# Design review: a minibinder for an N-acetyltransferase domain-containing protein

Target sequence: MADWEIRPASAADVEAVAELRAVVLRADLERLGRYDEQRVRQRLRNAFVPAHTWVVEVGDAFAGCVSLRPAGDARWLEHFYLAPHLQGSGIGTAVLRGLLEQCDRDGTLVRLNVLQGSPARRLYERHGFTLETEDPVDVFMVREPALPVRDK

Starting binder: PEWREEVAKFSPELMAKLREFMRGMYQRRIENRLAAIARGEDPEDVFDEFDESFEKDFFEWLAEQQ

Predicted complex (target, then binder):
């Protein structure tokens, strides 16, 4: 049963999301000399807003999340994590595409940042994100809303 | 929030002006992050005006467009 679903997050999801963040970001943060077990989790807890967040479930088990936070003229895509064993499954691409299609319908810019050297940068580039600015720790990217795709 | 309701009403021209305003705010955040890094501090600990004063700054900016 390889079905997956998305549901709204609740406050009860915070620890699962914090644990997944620590797992997903560990390699990148270690490469940058910035990994701290307590800090990586606590920053998620401090920033977690269920109202802006969806949880991905596979077989009723927590498998990932994504947030889309209002940010002025844009939405900030953040906290987009999937369990490592689901990499290459197509779930992440489907989630991202669905969110971006909604943003396109709304005429909304999407912004995000990824850690320098993160393989996620290539995923975002394939979905129309381009470099806006960067510093030694993060790459900041922006995506213009696309015109509606023709049906049929 | 009240600012989201206002933005939903924006003309394309006013939206373009908002984008310039937002670019300025994001640029200041990057400058602050670079300064923090130069001091050996964590850029994630840098105060983000977007999180504390955005609504006030937004409405002040909006008033200046009229």
């Amino acid at each position: 049963m390889a079905d997956w679903e998305i549901r709204p997050a609740s406050a009860a999801d915070v620890e699962a999301v914090a644990e997944l963040r620590a797992v997903v970001l560990r390699a990148d943060l270690e490469r940058l000399g910035r990994y701290d077990e307590q800090r990586v989790r606590q920053r998620l807890r401090n920033a977690f807003v269920p109202a802006h967040t969806w949880v991905v479930e596979v077989g009723d088990a927590f498998a990932g999340c994504v947030s889309l936070r209002p940010a002025g003229d844009a939405r900030w895509l953040e906290h987009f994590y999937l369990a490592p064993h689901l990499q290459g499954s197509g779930i992440g691409t489907a989630v991202l595409r669905g969110l971006l299609e909604q943003c396109d319908r709304d005429g909304t810019l999407v912004r995000l940042n990824v850690l320098q050297g993160s393989p996620a940068r290539r995923l975002y580039e394939r979905h129309g994100f381009t470099l806006e600015t960067e510093d030694p720790v993060d790459v900041f990217m922006v995506r213009e809303p696309a015109l509606p795709v023709r049906d049929k | 929030p009240e600012w989201r309701e206002e933005v939903a009403k924006f003309s394309p021209e006013l939206m373009a002006k908002l984008r310039e305003f937002m670019r300025g705010m994001y640029q200041r955040r990057i400058e602050n992050r670079l300064a923090a890094i130069a001091r050996g501090e964590d850029p994630e600990d840098v105060f983000d005006e977007f999180d504390e004063s955005f609504e006030k700054d937004f409405f002040e900016w909006l008033a200046e467009q009229q």

All structures and binding outcomes here are computed predictions, not measurements.

## R4L/R29E/I37Y

In the R4L/R29E/I37Y variant, predicted recognition of the target is far poorer than in the reference, the best design so far and at this point the starting binder. In the reference, R4 on helix 1 lies against target P70, near the like-charged target R75. On helix 2, binder R29 rests on target W76 and binder I37 on target P136. The variant cannot be placed reliably on the target, so its contacts are unknown, and no single swap can be blamed.

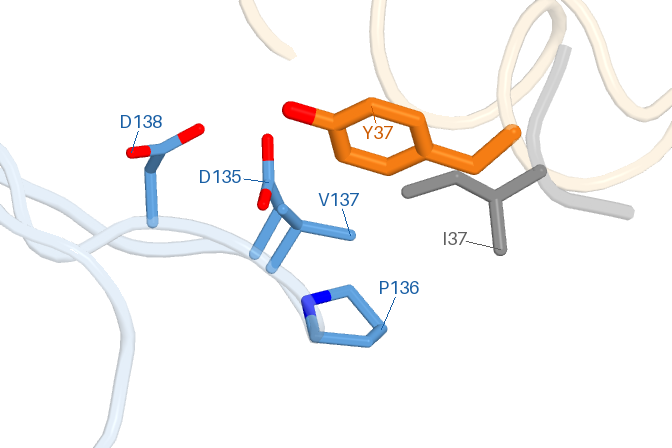
I37Y overlaid on the reference pose near target D135, P136, V137 and D138, with the old side chain gray, the new one orange and target residues blue. These views use one predicted model apiece and draw its polar contacts as dashes; the text goes by what most predictions agree on, which may be fewer bonds.

## W3K

As a variant of the reference, W3K is predicted to be a weaker binder. Binder W3, on helix 1, covers target P70 and G72. Proline and glycine offer a shallow surface suited to a broad aromatic ring, and a flexible, charged lysine probably covers it poorly. The variant's position is too uncertain to confirm this.

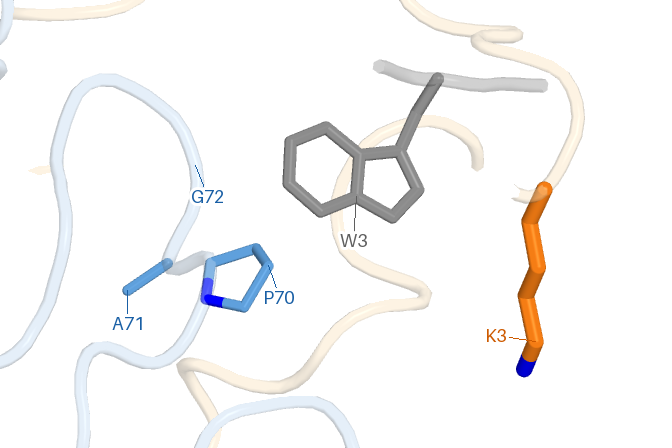
W3K overlaid on the reference pose beside target P70, A71 and G72.

## R29D/D42W

The prediction for R29D/D42W is a major setback. Binder R29 normally leans on target W76, while D42, in the binder loop between helices 2 and 3, forms salt bridges with target R34, R39 and R43. The variant yields no dependable complex. Removing an acid from this basic patch is a plausible cause, though the short aspartate at binder position 29 may also cost packing.

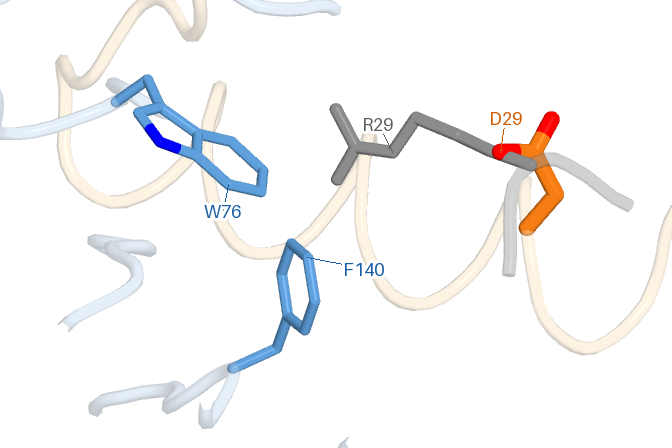
R29D overlaid on the reference pose near target W76 and F140.

## M22H/D42Q

With M22H/D42Q, modelled recognition falls far below that of the reference. Binder M22, on helix 2, lies across the target loop at G72 and D73, where a stiffer, more polar histidine may fit badly. Glutamine at binder position 42 can form hydrogen bonds but lacks the charge that pairs with the target's arginines. No clear binding mode emerges, and either swap could be responsible.

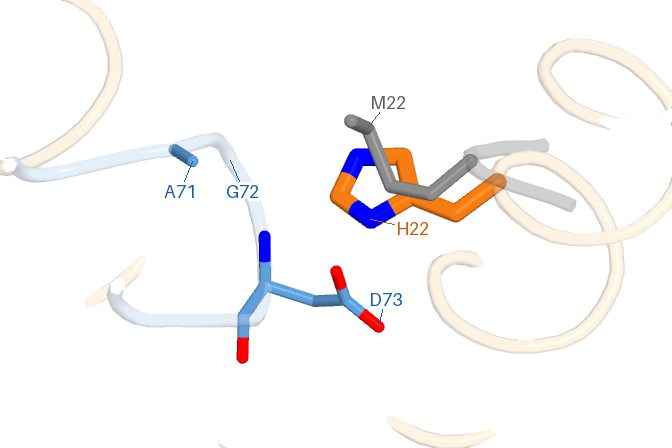
M22H overlaid on the reference pose beside target A71, G72 and D73.

## W3Y/F50E

W3Y/F50E is expected to bind much more weakly than the reference. Both swaps face one stretch of the target: binder W3 meets target P70 and G72, and binder F50, on helix 3, meets target A71. Tyrosine offers a smaller ring, and glutamate puts a charge where a nonpolar contact was. Their effects cannot be separated, and the variant's placement is unreliable.

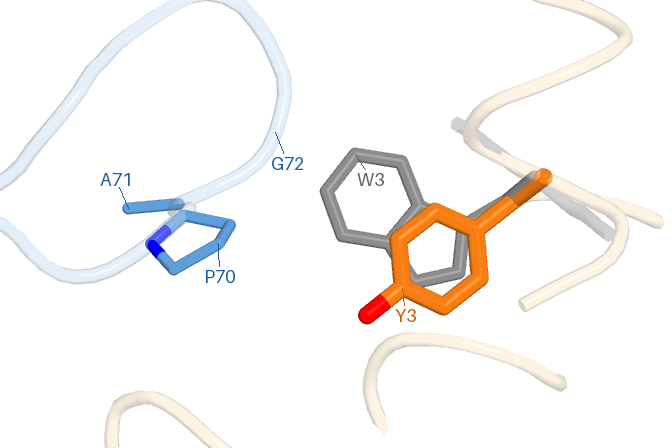
W3Y overlaid on the reference pose at target P70, A71 and G72.

## E44G/F50I

For E44G/F50I, the computed result is a large setback. Binder E44, on helix 3, lies along target R43 and forms a salt bridge with it, although it also sits near the acidic target D138. Glycine removes that side chain and may loosen the helix, while isoleucine replaces the ring next to target A71. Without a trustworthy model of the complex, both remain possible causes.

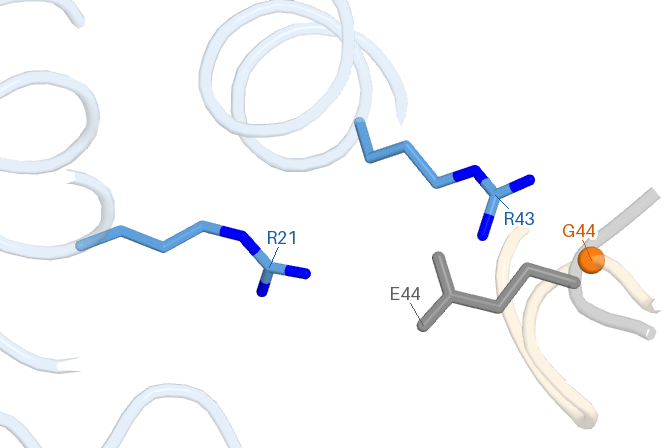
E44G with target R21 and R43.

## M22L/E44D/F54R

In the M22L/E44D/F54R variant, predicted recognition is much poorer than in the reference. Leucine changes the shape presented to target G72 and D73, and aspartate shortens the acid that reaches target R43. Arginine replaces binder F54, a helix 3 ring resting on target G72. The last is the most drastic chemical change, but the variant has no well-defined pose and the swaps are not tested apart.

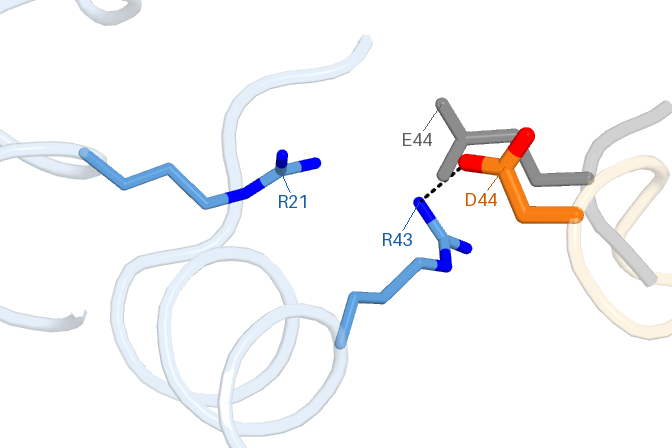
E44D with target R21 and R43.

## R33D/P43S

Relative to the reference, R33D/P43S is modelled as a far weaker binder. Binder R33, on helix 2, forms salt bridges with target D135 and D138 and lies against target F140. Binder P43, at the start of helix 3, touches target V137. An aspartate facing the target's acids would probably be repelled, and serine offers less nonpolar surface than proline. The variant's contacts cannot be read with confidence, so neither explanation is established.

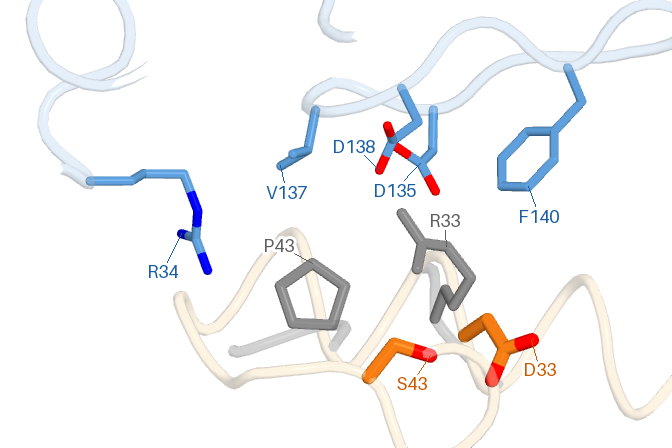
R33D/P43S overlaid on the reference pose among target R34, D135, V137, D138 and F140.

## D51N

The prediction for D51N is an improvement. Binder D51, on helix 3, has no persistent contact with the target, and N51 only grazes target R69. Elsewhere, binder R4 is no longer close to target R75, which may ease repulsion, but these small shifts do not clearly explain the gain. D51N is carried forward, and this variant replaces the starting binder as the reference.

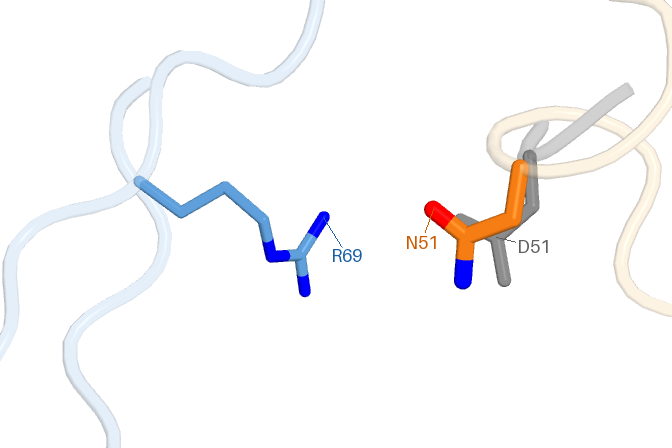
D51N beside target R69.

## I30V/F54S

With I30V/F54S, computed recognition is poorer than in the new reference. Binder I30, on helix 2, spans target T133 and F140, whereas the smaller valine reaches only T133. Serine at binder position 54 gives up the contact with target G72. Binder W3 also leaves target P70, and binder M15 leaves target D73.

Binder R29, L34 and D42 gain contacts with target F140, P136 and R34, respectively, but apparently do not compensate. Thinner packing is a reasonable explanation, though it cannot be assigned to one swap.

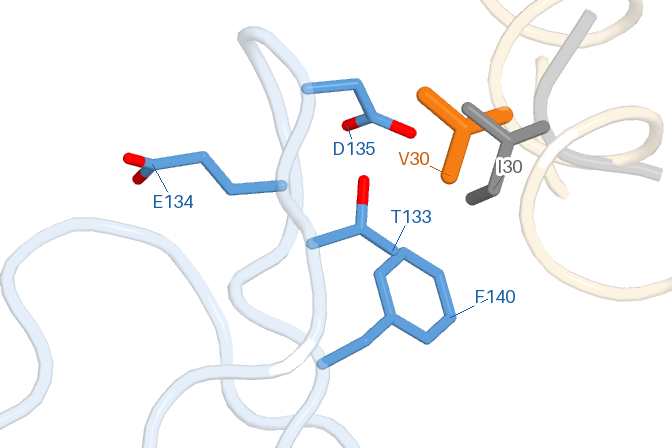
I30V with target T133, E134, D135 and F140.

## F50V

As a variant of the reference, F50V is predicted to bind about equally well. Valine loses the contact that binder F50 makes with target A71, while binder D42 regains a salt bridge with target R34 that the reference lacks. The ring's contact therefore seems dispensable in this setting. The swap is not kept.

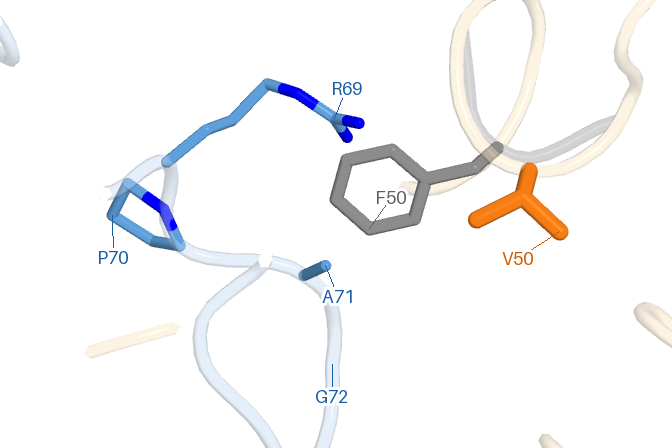
F50V near target R69, P70, A71 and G72.

## D42W

For D42W alone, the modelled outcome is a severe setback. In the reference, binder D42 pairs with target R39 and R43, but with tryptophan there the binder finds no convincing position. Lost charge pairing is the likely reason, perhaps compounded by bulk. This agrees with the poor showing of R29D/D42W and M22H/D42Q, which also remove the acid.

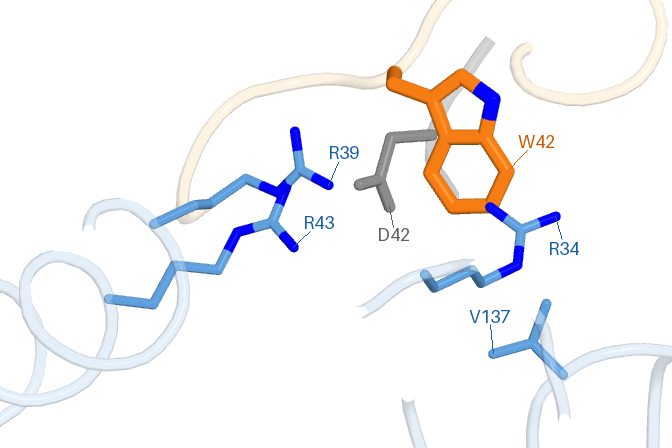
D42W overlaid on the reference pose among target R34, R39, R43 and V137.

## F50L

In the F50L variant, recognition is predicted to be far poorer than in the reference. Leucine replaces the ring against target A71, and the bound arrangement becomes uncertain. Loss of that contact is not a sufficient reason, since the smaller valine gives it up at no evident cost. The contacts leave this difference unexplained.

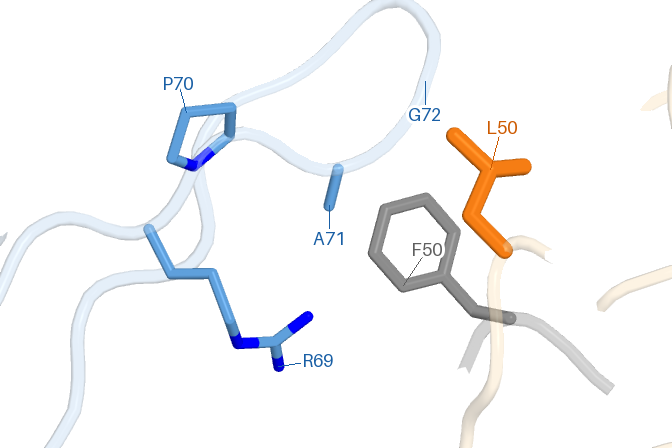
F50L near target R69, P70, A71 and G72.

## P43W

P43W is computed to be a much weaker binder than the reference. Binder P43 sits against target V137, between the binder acids D42 and E44 that engage the basic patch. Tryptophan may be too large for the site, or the start of helix 3 may need proline's rigidity to orient those acids. The variant gives no reliable pose with which to check either idea.

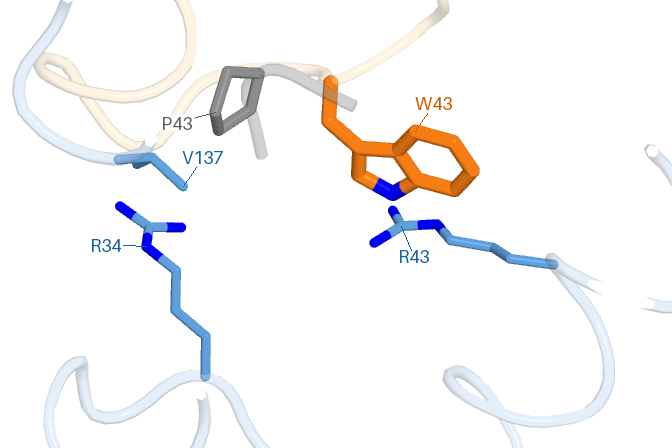
P43W overlaid on the reference pose near target R34, R43 and V137.

## I30H/D48E

The prediction for I30H/D48E is a large improvement. At binder position 30, histidine trades isoleucine's packing against target T133 and F140 for a hydrogen bond to T133. On helix 3, binder D48 has no lasting target contact, but E48 lies against target R43 and forms a salt bridge, probably because its extra methylene supplies the reach.

Binder F47 also settles against target W76 and F140, while binder M15 loses target D73. Both swaps add a polar interaction, so neither can take sole credit. They join D51N in the new reference.

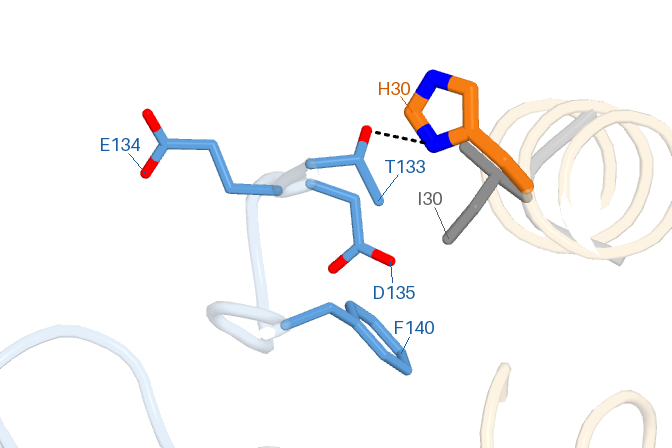
I30H with target T133, E134, D135 and F140.

## R4D/L34V/F47N

In the R4D/L34V/F47N variant, predicted recognition is improved over the reference. Binder R4 is again close to target R75 in this reference. Aspartate keeps the contact with target P70 and turns that like-charge encounter into a salt bridge.

The other swaps shed contacts. Binder V34 only brushes target D135, where L34 rests against it, and binder N47 does not keep F47's contacts with target W76 and F140. Binder M15 returns to target D73. The charge reversal is the most evident explanation for the gain, but no variant isolates it. All three swaps are carried forward.

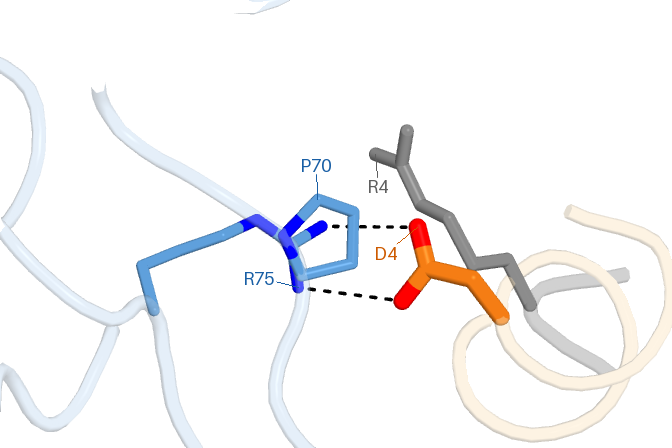
R4D with target P70 and R75.

## R4D/I30H/L34V/F47N/D48E/D51N together

The best design of the series carries these six swaps. It is predicted to bind far better than the starting binder, and its interface is modelled with confidence.

Final binder: PEWDEEVAKFSPELMAKLREFMRGMYQRRHENRVAAIARGEDPEDVNEEFNESFEKDFFEWLAEQQ

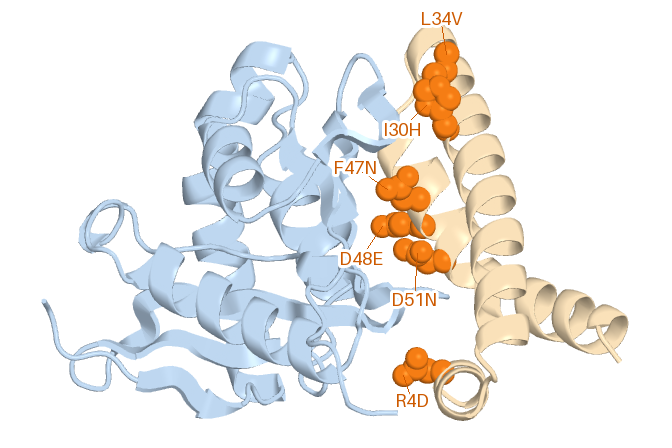
The whole final complex, with the target pale blue, the binder pale orange and side chains that differ from the start shown as orange spheres.

## What the predictions favor

The predictions favor a binder that matches the target's separate charged patches. Target R39 and R43 call for acids: binder D42 has the most direct support, with D45 and E48 also pairing with R43 and E44 lying alongside it. The acidic target D135 and D138 are met by binder R33, and target D73 and E144 by binder R19, which is not varied. An acid at binder position 4 facing target R75, the longer acid at 48 and a hydrogen-bonding side chain at 30 facing target T133 all appear favorable, though each is tested only with other swaps. Neutral asparagine is preferred to aspartate at binder position 51.

The models also favor broad nonpolar cover over target P70 to D73, supplied by binder W3, M15, L18, M22 and F54. Binder Y26 covers target W76 and R111, while binder I37 and P43 sit against the target loop around V137. The large side chains at binder positions 34 and 47 can be given up, at least alongside R4D.

The single swaps argue against lysine at binder position 3 and tryptophan at 42 or 43. The combined ones suggest caution with acids at 29 or 33, a neutral residue at 42 and loss of the ring at 54. Binder position 50 is safest left as phenylalanine: valine is tolerated but leucine is strongly disfavored, so chemical similarity is a poor guide there.